Fitting a nanobody to a surface-adhesin protein E-like domain

A surface that mixes oily side chains with charged and polar ones is awkward to bind: covering the former frees water, while burying the latter costs energy unless they find new partners. The target here, a surface-adhesin protein E-like domain-containing protein from Nitrosomonadaceae, offers such a mixture across its strands and loops. All structures and binding effects below are computed, not measured, and may be mistaken.

Target sequence: MYRIILMALLTGISSHSMAELVEIGSDKSITIYADPATIQRIGSKVIMSEMGDFKSTNATGGKSFLSMRKQQEYECKDKQMRTLRINLYSGNMGRGELVHTDHQSRNWEPVSPGSYGDFLWRTACKKP

Starting nanobody: EVQLVESGGGLVQAGGSLRLSCVASGITFLSKKMAWYRQPPGNERDWVATILGSNTYYADSVKGRFTVSRDNAKNTLYLQMNSLEPEDTATYYCWDKLRGIWGQGTLVTVSS

Computed backbone of the complex, before any changes:
Amino acid sequence: MYRIILMALLTGISSHSMAELVEIGSDKSITIYADPATIQRIGSKVIMSEMGDFKSTNATGGKSFLSMRKQQEYECKDKQMRTLRINLYSGNMGRGELVHTDHQSRNWEPVSPGSYGDFLWRTACKKP
Amino acid sequence: EVQLVESGGGLVQAGGSLRLSCVASGITFLSKKMAWYRQPPGNERDWVATILGSNTYYADSVKGRFTVSRDNAKNTLYLQMNSLEPEDTATYYCWDKLRGIWGQGTLVTVSS
Repeated sequence: MYRIILMALLTGISSHSMAELVEIGSDKSITIYADPATIQRIGSKVIMSEMGDFKSTNATGGKSFLSMRKQQEYECKDKQMRTLRINLYSGNMGRGELVHTDHQSRNWEPVSPGSYGDFLWRTACKKP
Repeated sequence: EVQLVESGGGLVQAGGSLRLSCVASGITFLSKKMAWYRQPPGNERDWVATILGSNTYYADSVKGRFTVSRDNAKNTLYLQMNSLEPEDTATYYCWDKLRGIWGQGTLVTVSS
């Protein structure tokens, strides 16, 4: 995964990601996009990334960020999810520098009805 | 900068209660979607509870004993923990699910 992203580092990754993103929802703080091109199916489980694009600057550890790419795993049989990785970027839509990476191992949680996660789960698991 | 700071952990006897707080700074208001996770020694971080707006959700192991709530005026998320058991011993983390930011954690030890 990282090697492919690094080999396309200058412009291709950003252009490809933006062209294939599907808007899930938006509020005053953030717009959430699904990235169906990243779908990997493993039995009843699906890995799919999402992009969170912030409408105002946030900061952590003294560094500013404007977007977030989450790699999520979805259980399609029991409607559960967990976050595998989070990357924070200094620019909108994954542009600029990678300012933070979270690799924390997390156990499963239920998908909250009516949330962005519910729509993302439906997208990943091909449900209405 | 956005920071989450947990507090209220400590040593408590089985059957006791604790109230954890998570104070957010560097933002105008708490994210609509906040969660508590816990990490028992040597284990993964397990989901405990989520608050989404006014709706709350709980892991089966804590349902009926723990209550998540928020005070938006104080930018604070709470976890009320009642009827504590030794199996509840863990470091408890506040999680901003919208921004992808964790707090530093607060240790809860439940003794028999």

Residues are numbered sequentially along each chain, not by an antibody scheme. Mutations are always in the binder, and target residues are labelled as such. At the start, binder framework residues meet the target's Q104–P110 stretch, CDR2 lies near target S112–S115, and CDR3 reaches the strands.

1. K32S/L52I changes a CDR1 lysine with no stable contact and a CDR2 leucine resting on target S115. Predicted affinity increases greatly, making this the best design so far. S32 hydrogen-bonds to target D27, while I52 only grazes target S115. Binder K33 also gains target Y116, and binder W95 gains target T83 and D102. The short hydroxyl may allow a closer fit, but neither mutation can be credited alone.

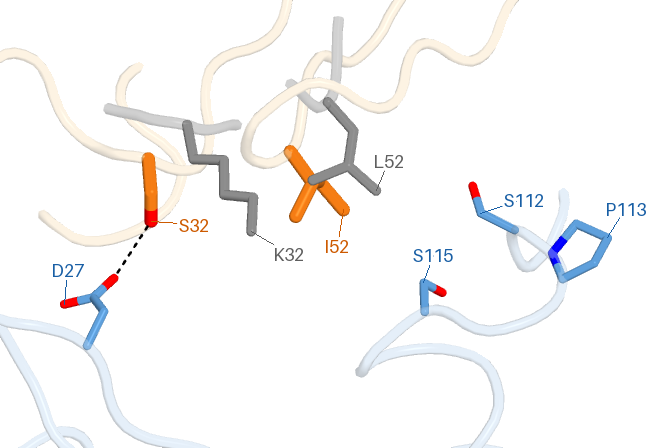
L52I and K32S near target D27, S112, P113 and S115, with old side chains gray, new ones orange and target residues blue. The close-ups each come from a single predicted structure, whose polar contacts are dashed; a bond that most other predictions lack is treated as absent in the text.

2. In I27G/Y57L, the CDR1 isoleucine being replaced brushes target N58, and the CDR2 tyrosine lies against target S112. The result is a large predicted loss. No reliable binding arrangement emerges, so contacts cannot explain it; glycine may loosen CDR1.

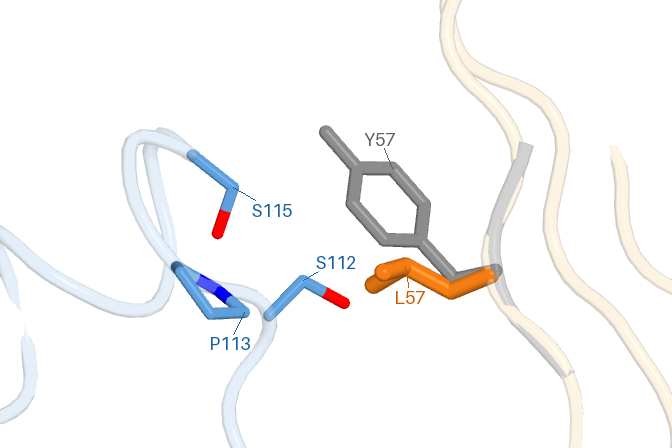
Y57L beside target S112, P113 and S115.

3. K33R/Y57R/I101V alters the lysine on target Y116, the tyrosine on target S112 and a CDR3 isoleucine grazing target T60. This is expected to hurt. R33 forms a salt bridge with target D27, R57 spreads over target P110, S112 and P113, and V101 remains peripheral. Binder W95, however, loses target T83, D102 and R106, which may outweigh the additions.

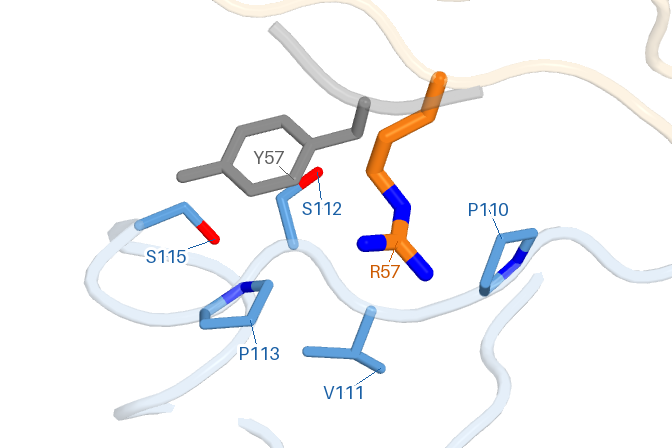
Y57R with target P110, S112 and P113.

4. K97L/R99Y removes two CDR3 charges. K97 pairs with target E109 and hydrogen-bonds through its backbone to target K70; R99 covers target F54 and F65 and hydrogen-bonds to target N58. The pair is predicted to be severely damaging, and the docking becomes uncertain. Leucine cannot form a salt bridge, a plausible cause, though the tyrosine may contribute.

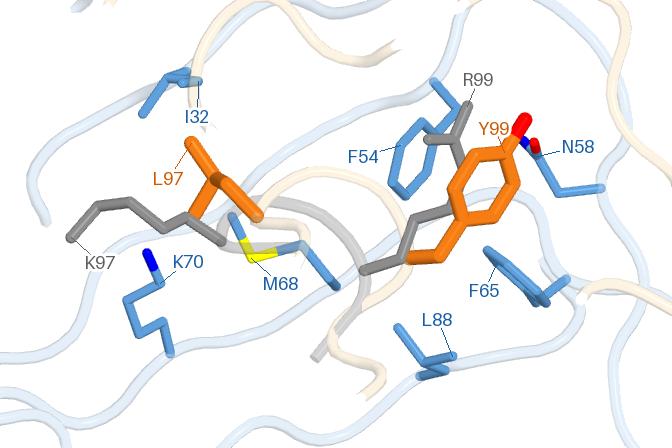
R99Y and K97L among target F54, N58, F65 and K70.

5. I52L/I101V makes conservative swaps at residues that only skim target S115 and T60, respectively. Predicted affinity falls sharply, and the complex cannot be modelled with confidence. Such light contacts do not explain so large an effect.

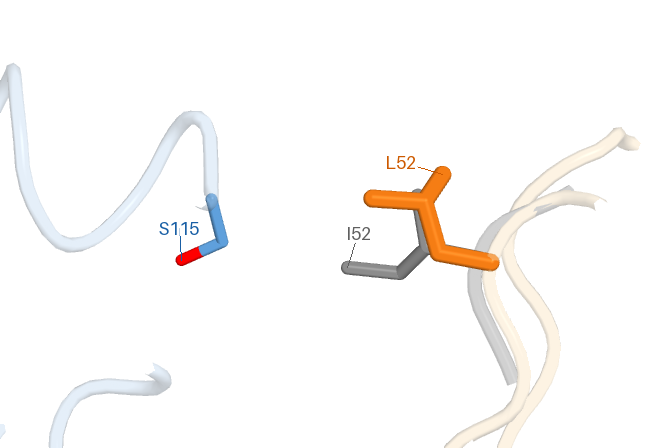
I52L next to target S115.

6. F29D/I52V replaces a CDR1 ring lying against target K28 and shortens the isoleucine near target S115. A large predicted loss follows. D29 makes a salt bridge with target K28, and V52 brushes target S112, but binder K33 leaves target Y116. An exposed ion pair, competing with water, may be poor compensation for a ring against lysine's hydrocarbon stem.

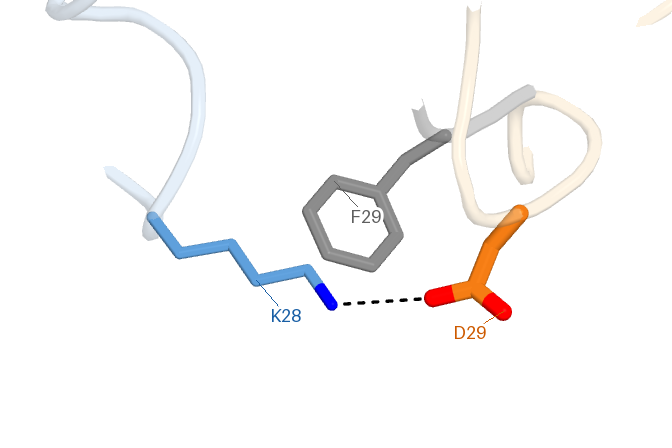
F29D facing target K28.

7. L98R/I101K puts positive charges in CDR3, where L98 contacts target I30 and I101 grazes target T60. The variant is expected to hurt badly, and it has no dependable placement. Bringing charge to a hydrophobic contact is one possible reason.

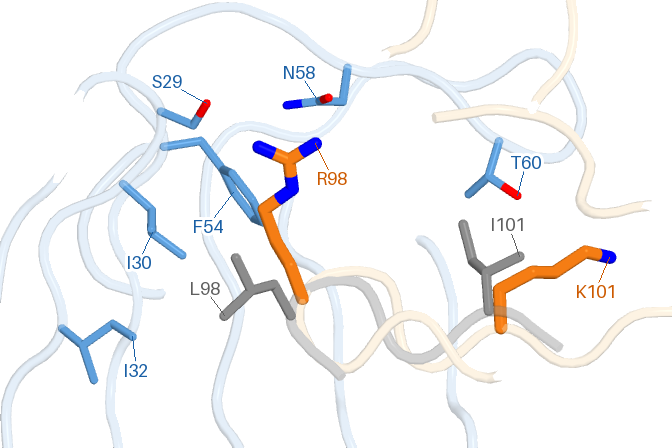
L98R and I101K near target I30, F54 and T60.

8. K33E/G100S reverses the charge beside target Y116 and adds a side chain to a CDR3 glycine whose backbone hydrogen-bonds to target H100. Predicted affinity decreases. E33 meets target S115 and the backbone of target Y116, while S100 touches target I86 and hydrogen-bonds to target K70. Binder W95 loses target T83 and D102, and binder Y37 loses target R106, so the serine may be disturbing the surrounding fit.

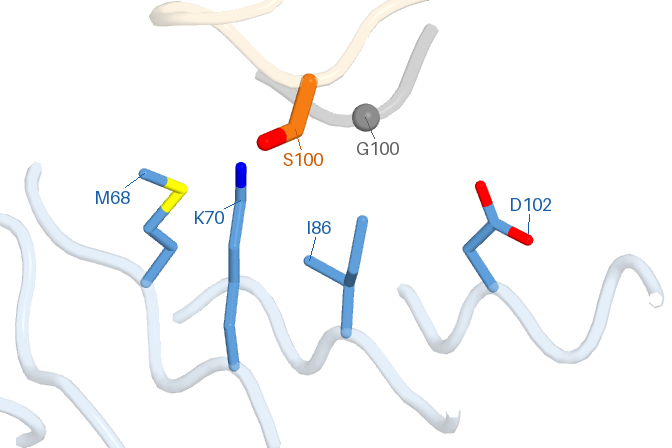
G100S among target M68, K70, I86 and D102.

9. F29I/T50I exchanges the ring on target K28 and a CDR2 threonine at the edge of target E109. These mutations are predicted to be very damaging. I29 finds no lasting partner, I50 presses against target E109, and binder W95 loses target T83, D102 and R106. Both the missing ring and a nonpolar group beside a carboxylate could be costly.

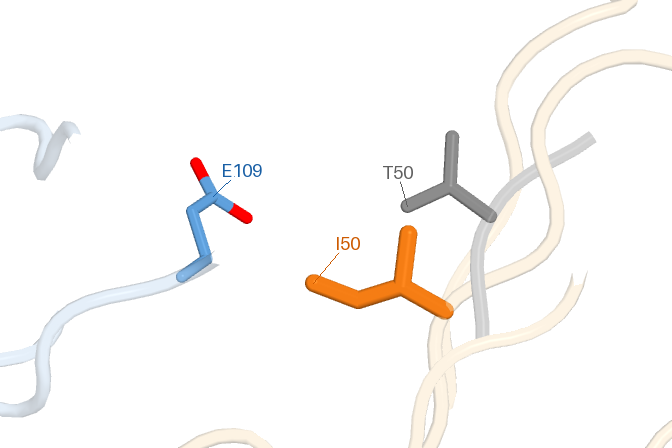
T50I beside target E109.

10. I52L/G100S combines two mutations already seen, at the light contact with target S115 and the backbone bond to target H100. Predicted affinity drops steeply. L52 skims target S112, and S100 contacts target M68, K70 and I86. The binder shifts, its N-terminus moving from target T60–G62 to T57, perhaps because the serine needs room that glycine does not.

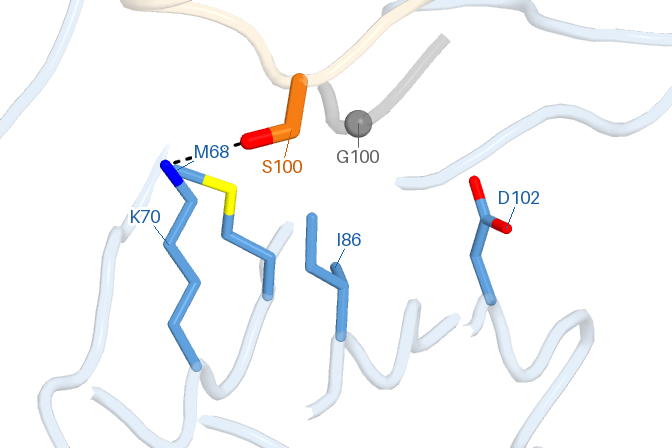
G100S with target M68, K70 and I86.

11. K33N/K97G/L98K changes the residues that meet target Y116, E109 and I30, respectively. The predicted loss is large, and no trustworthy complex results. As in variant 4, the salt-bridging K97 is gone, although three simultaneous mutations leave the cause open.

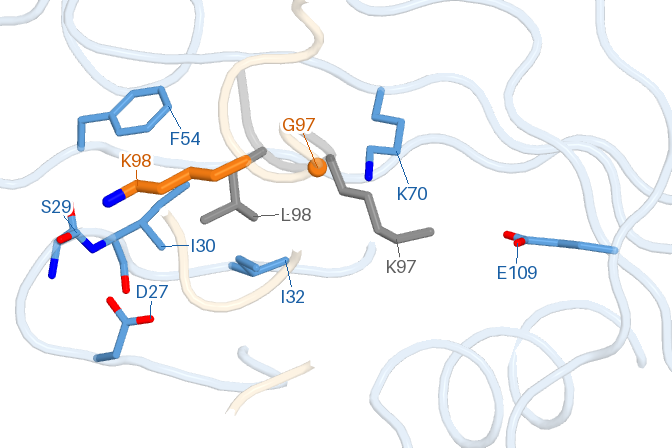
L98K and K97G near target D27, I30, K70 and E109.

12. K33E/I52Y again reverses the charge beside target Y116, this time with a ring replacing the isoleucine that grazes target S115. The combination is predicted to be advantageous and becomes the best design so far. Y52 lies along target S112, G114 and S115 and hydrogen-bonds to the G114 backbone. E33 bonds to target S112, though it sits near the like charge of target E109. Tyrosine plausibly suits this loop, whose small residues leave backbone accessible, but its effect is not isolated.

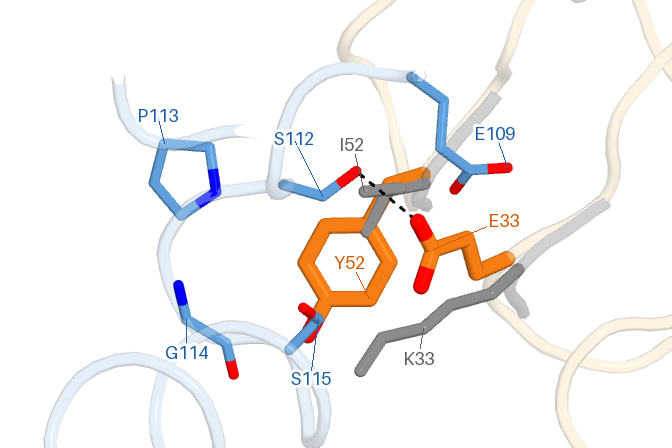
I52Y and K33E with target E109 and S112–S115.

13. F29Y/Y52L/G100F adds a hydroxyl to the ring on target K28, removes the tyrosine along target S112–S115, and enlarges the glycine now skimming target M68 and I86. This is expected to hurt greatly. With the binder's position unresolved, lost loop contacts and crowding in CDR3 are only candidate explanations.

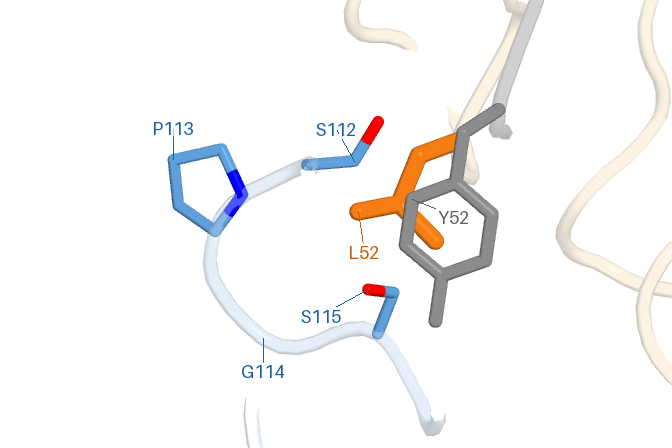
Y52L along target S112–S115.

14. Y52L/L98K replaces the same tyrosine and the leucine touching target I30 and Y116. Predicted affinity declines. L52 keeps only target S115. K98 still meets target I30, adding a salt bridge to target D27 and a hydrogen bond to target S29, but no longer contacts target Y116. The polar additions apparently fail to repay the lost contacts at the two positions.

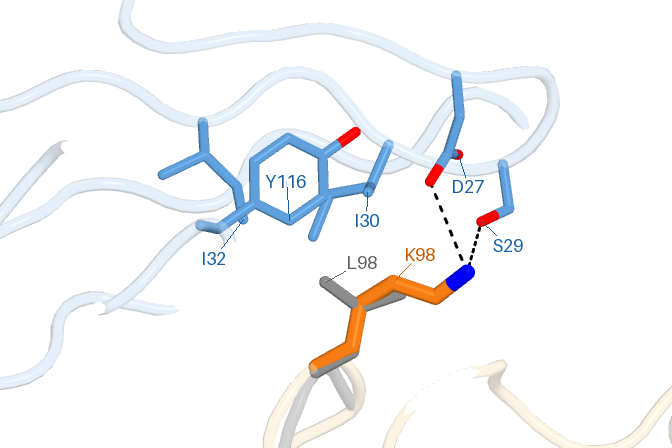
L98K among target D27, S29, I30 and Y116.

15. F29N/T50Y swaps out the ring on target K28 and the threonine lightly touching target S112. The outcome is a predicted loss. N29 hardly reaches target K28, while Y50 settles against target S112 and binder E33 loses its bond to that serine. The new ring may compete with a neighbor while the old ring's contact goes unreplaced.

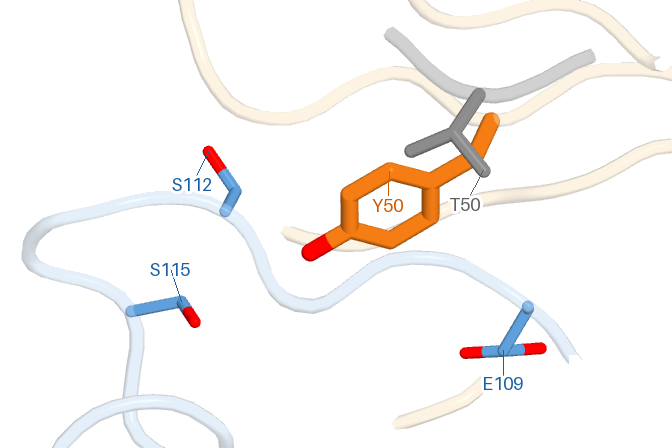
T50Y near target E109, S112 and S115.

16. I27V/Y57L/R99K trims three side chains: I27 has no stable partner, Y57 rests on target P113, and R99 now only brushes target F54, N58, F65 and M68. Predicted affinity increases, and the variant is carried forward as the best design so far. V27 grazes target T57, L57 meets target S112, and K99 lies against target F54, N58 and F65. Binder Y52 gains target P113, and binder E33 bonds to the target Y116 backbone, away from target E109. Slimmer side chains may seat better, though credit is shared. Since Y57L is accommodated here, I27G becomes the likelier liability in variant 2.

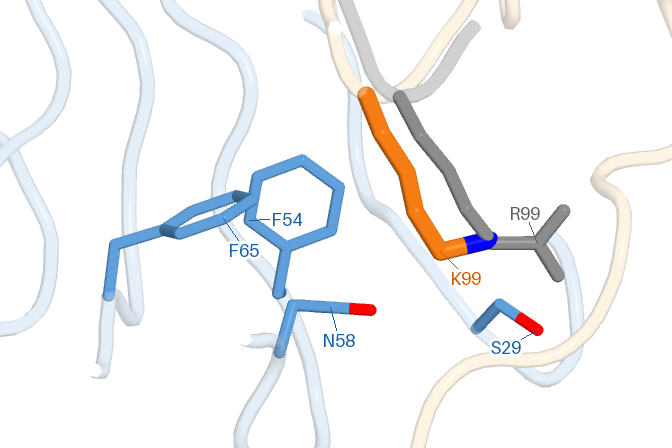
R99K beside target F54, N58 and F65.

17. L57Y/K97G restores tyrosine in place of the leucine on target S112 and removes the lysine paired with target E109. The change is predicted to be highly damaging, leaving no convincing bound model. Earlier designs accommodate Y57, so suspicion falls on losing K97, as in variants 4 and 11.

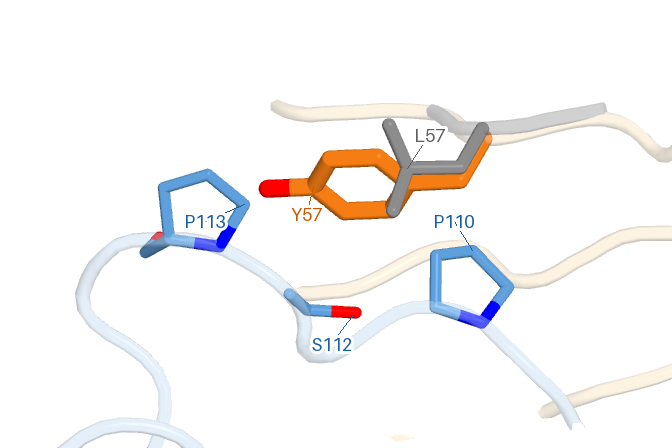
L57Y near target P110, S112 and P113.

18. S32E/T50Q/G100F enlarges three lightly engaged residues: S32 near target D27, T50 near target E109 and S112, and G100 near target M68 and I86. Predicted affinity decreases greatly. E32 finds no stable partner, Q50 hydrogen-bonds to target S112 and the P110 backbone, and F100 contacts target M68, I86 and L88. The binder shifts, and its Y37 and R45 lose interactions with target R106 and Q104. The added bulk may gain local contacts by displacing established ones.

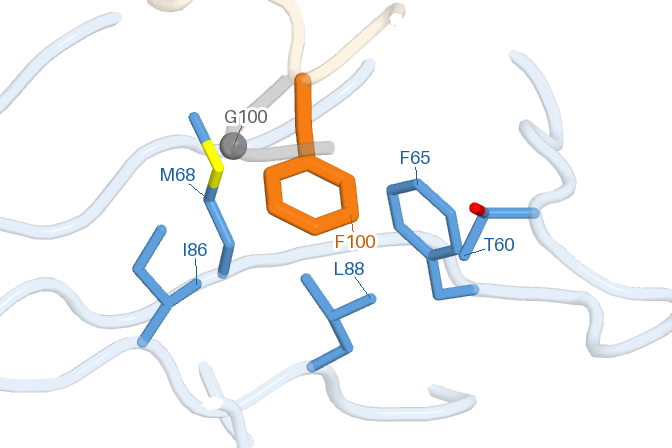
G100F among target M68, I86 and L88.

Variant 16 is the best overall, carrying I27V/K32S/K33E/L52Y/Y57L/R99K relative to the start. It shows a large predicted gain and a confidently modelled interface.

Final nanobody: EVQLVESGGGLVQAGGSLRLSCVASGVTFLSSEMAWYRQPPGNERDWVATIYGSNTLYADSVKGRFTVSRDNAKNTLYLQMNSLEPEDTATYYCWDKLKGIWGQGTLVTVSS

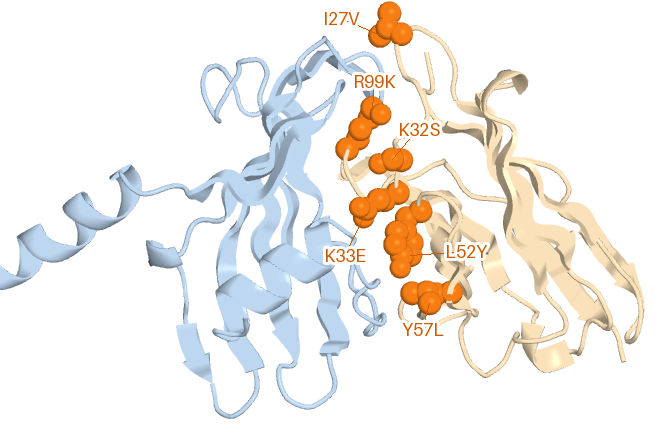
The final complex, with the target pale blue, the binder pale orange and side chains that differ from the start as orange spheres.

The predictions favor a binder that keeps its framework against target Q104–P110, through Y37, E44, R45, D46, W47 and W102, with W95 alongside; none of these is tested by mutation. In CDR3, they favor K97 to pair with target E109, hydrophobic L98 against target I30 and Y116, slender K99 along target F54 and F65, I101 beside target T60 and F65, and glycine at binder position 100. At the target's S112–S115 loop, they favor a hydrogen-bonding ring at binder position 52, accompanied by L57 and by E33, which reaches the target Y116 backbone. Small residues appear to suit binder positions 32 and 50.

The predictions disfavor removing binder K97 or F29, putting a charge at binder position 98, and enlarging binder T50 or G100. Because every variant combines mutations, these preferences remain inferences. On this surface, a new salt bridge or hydrogen bond is expected to be worth little if the surrounding fit is lost in making it.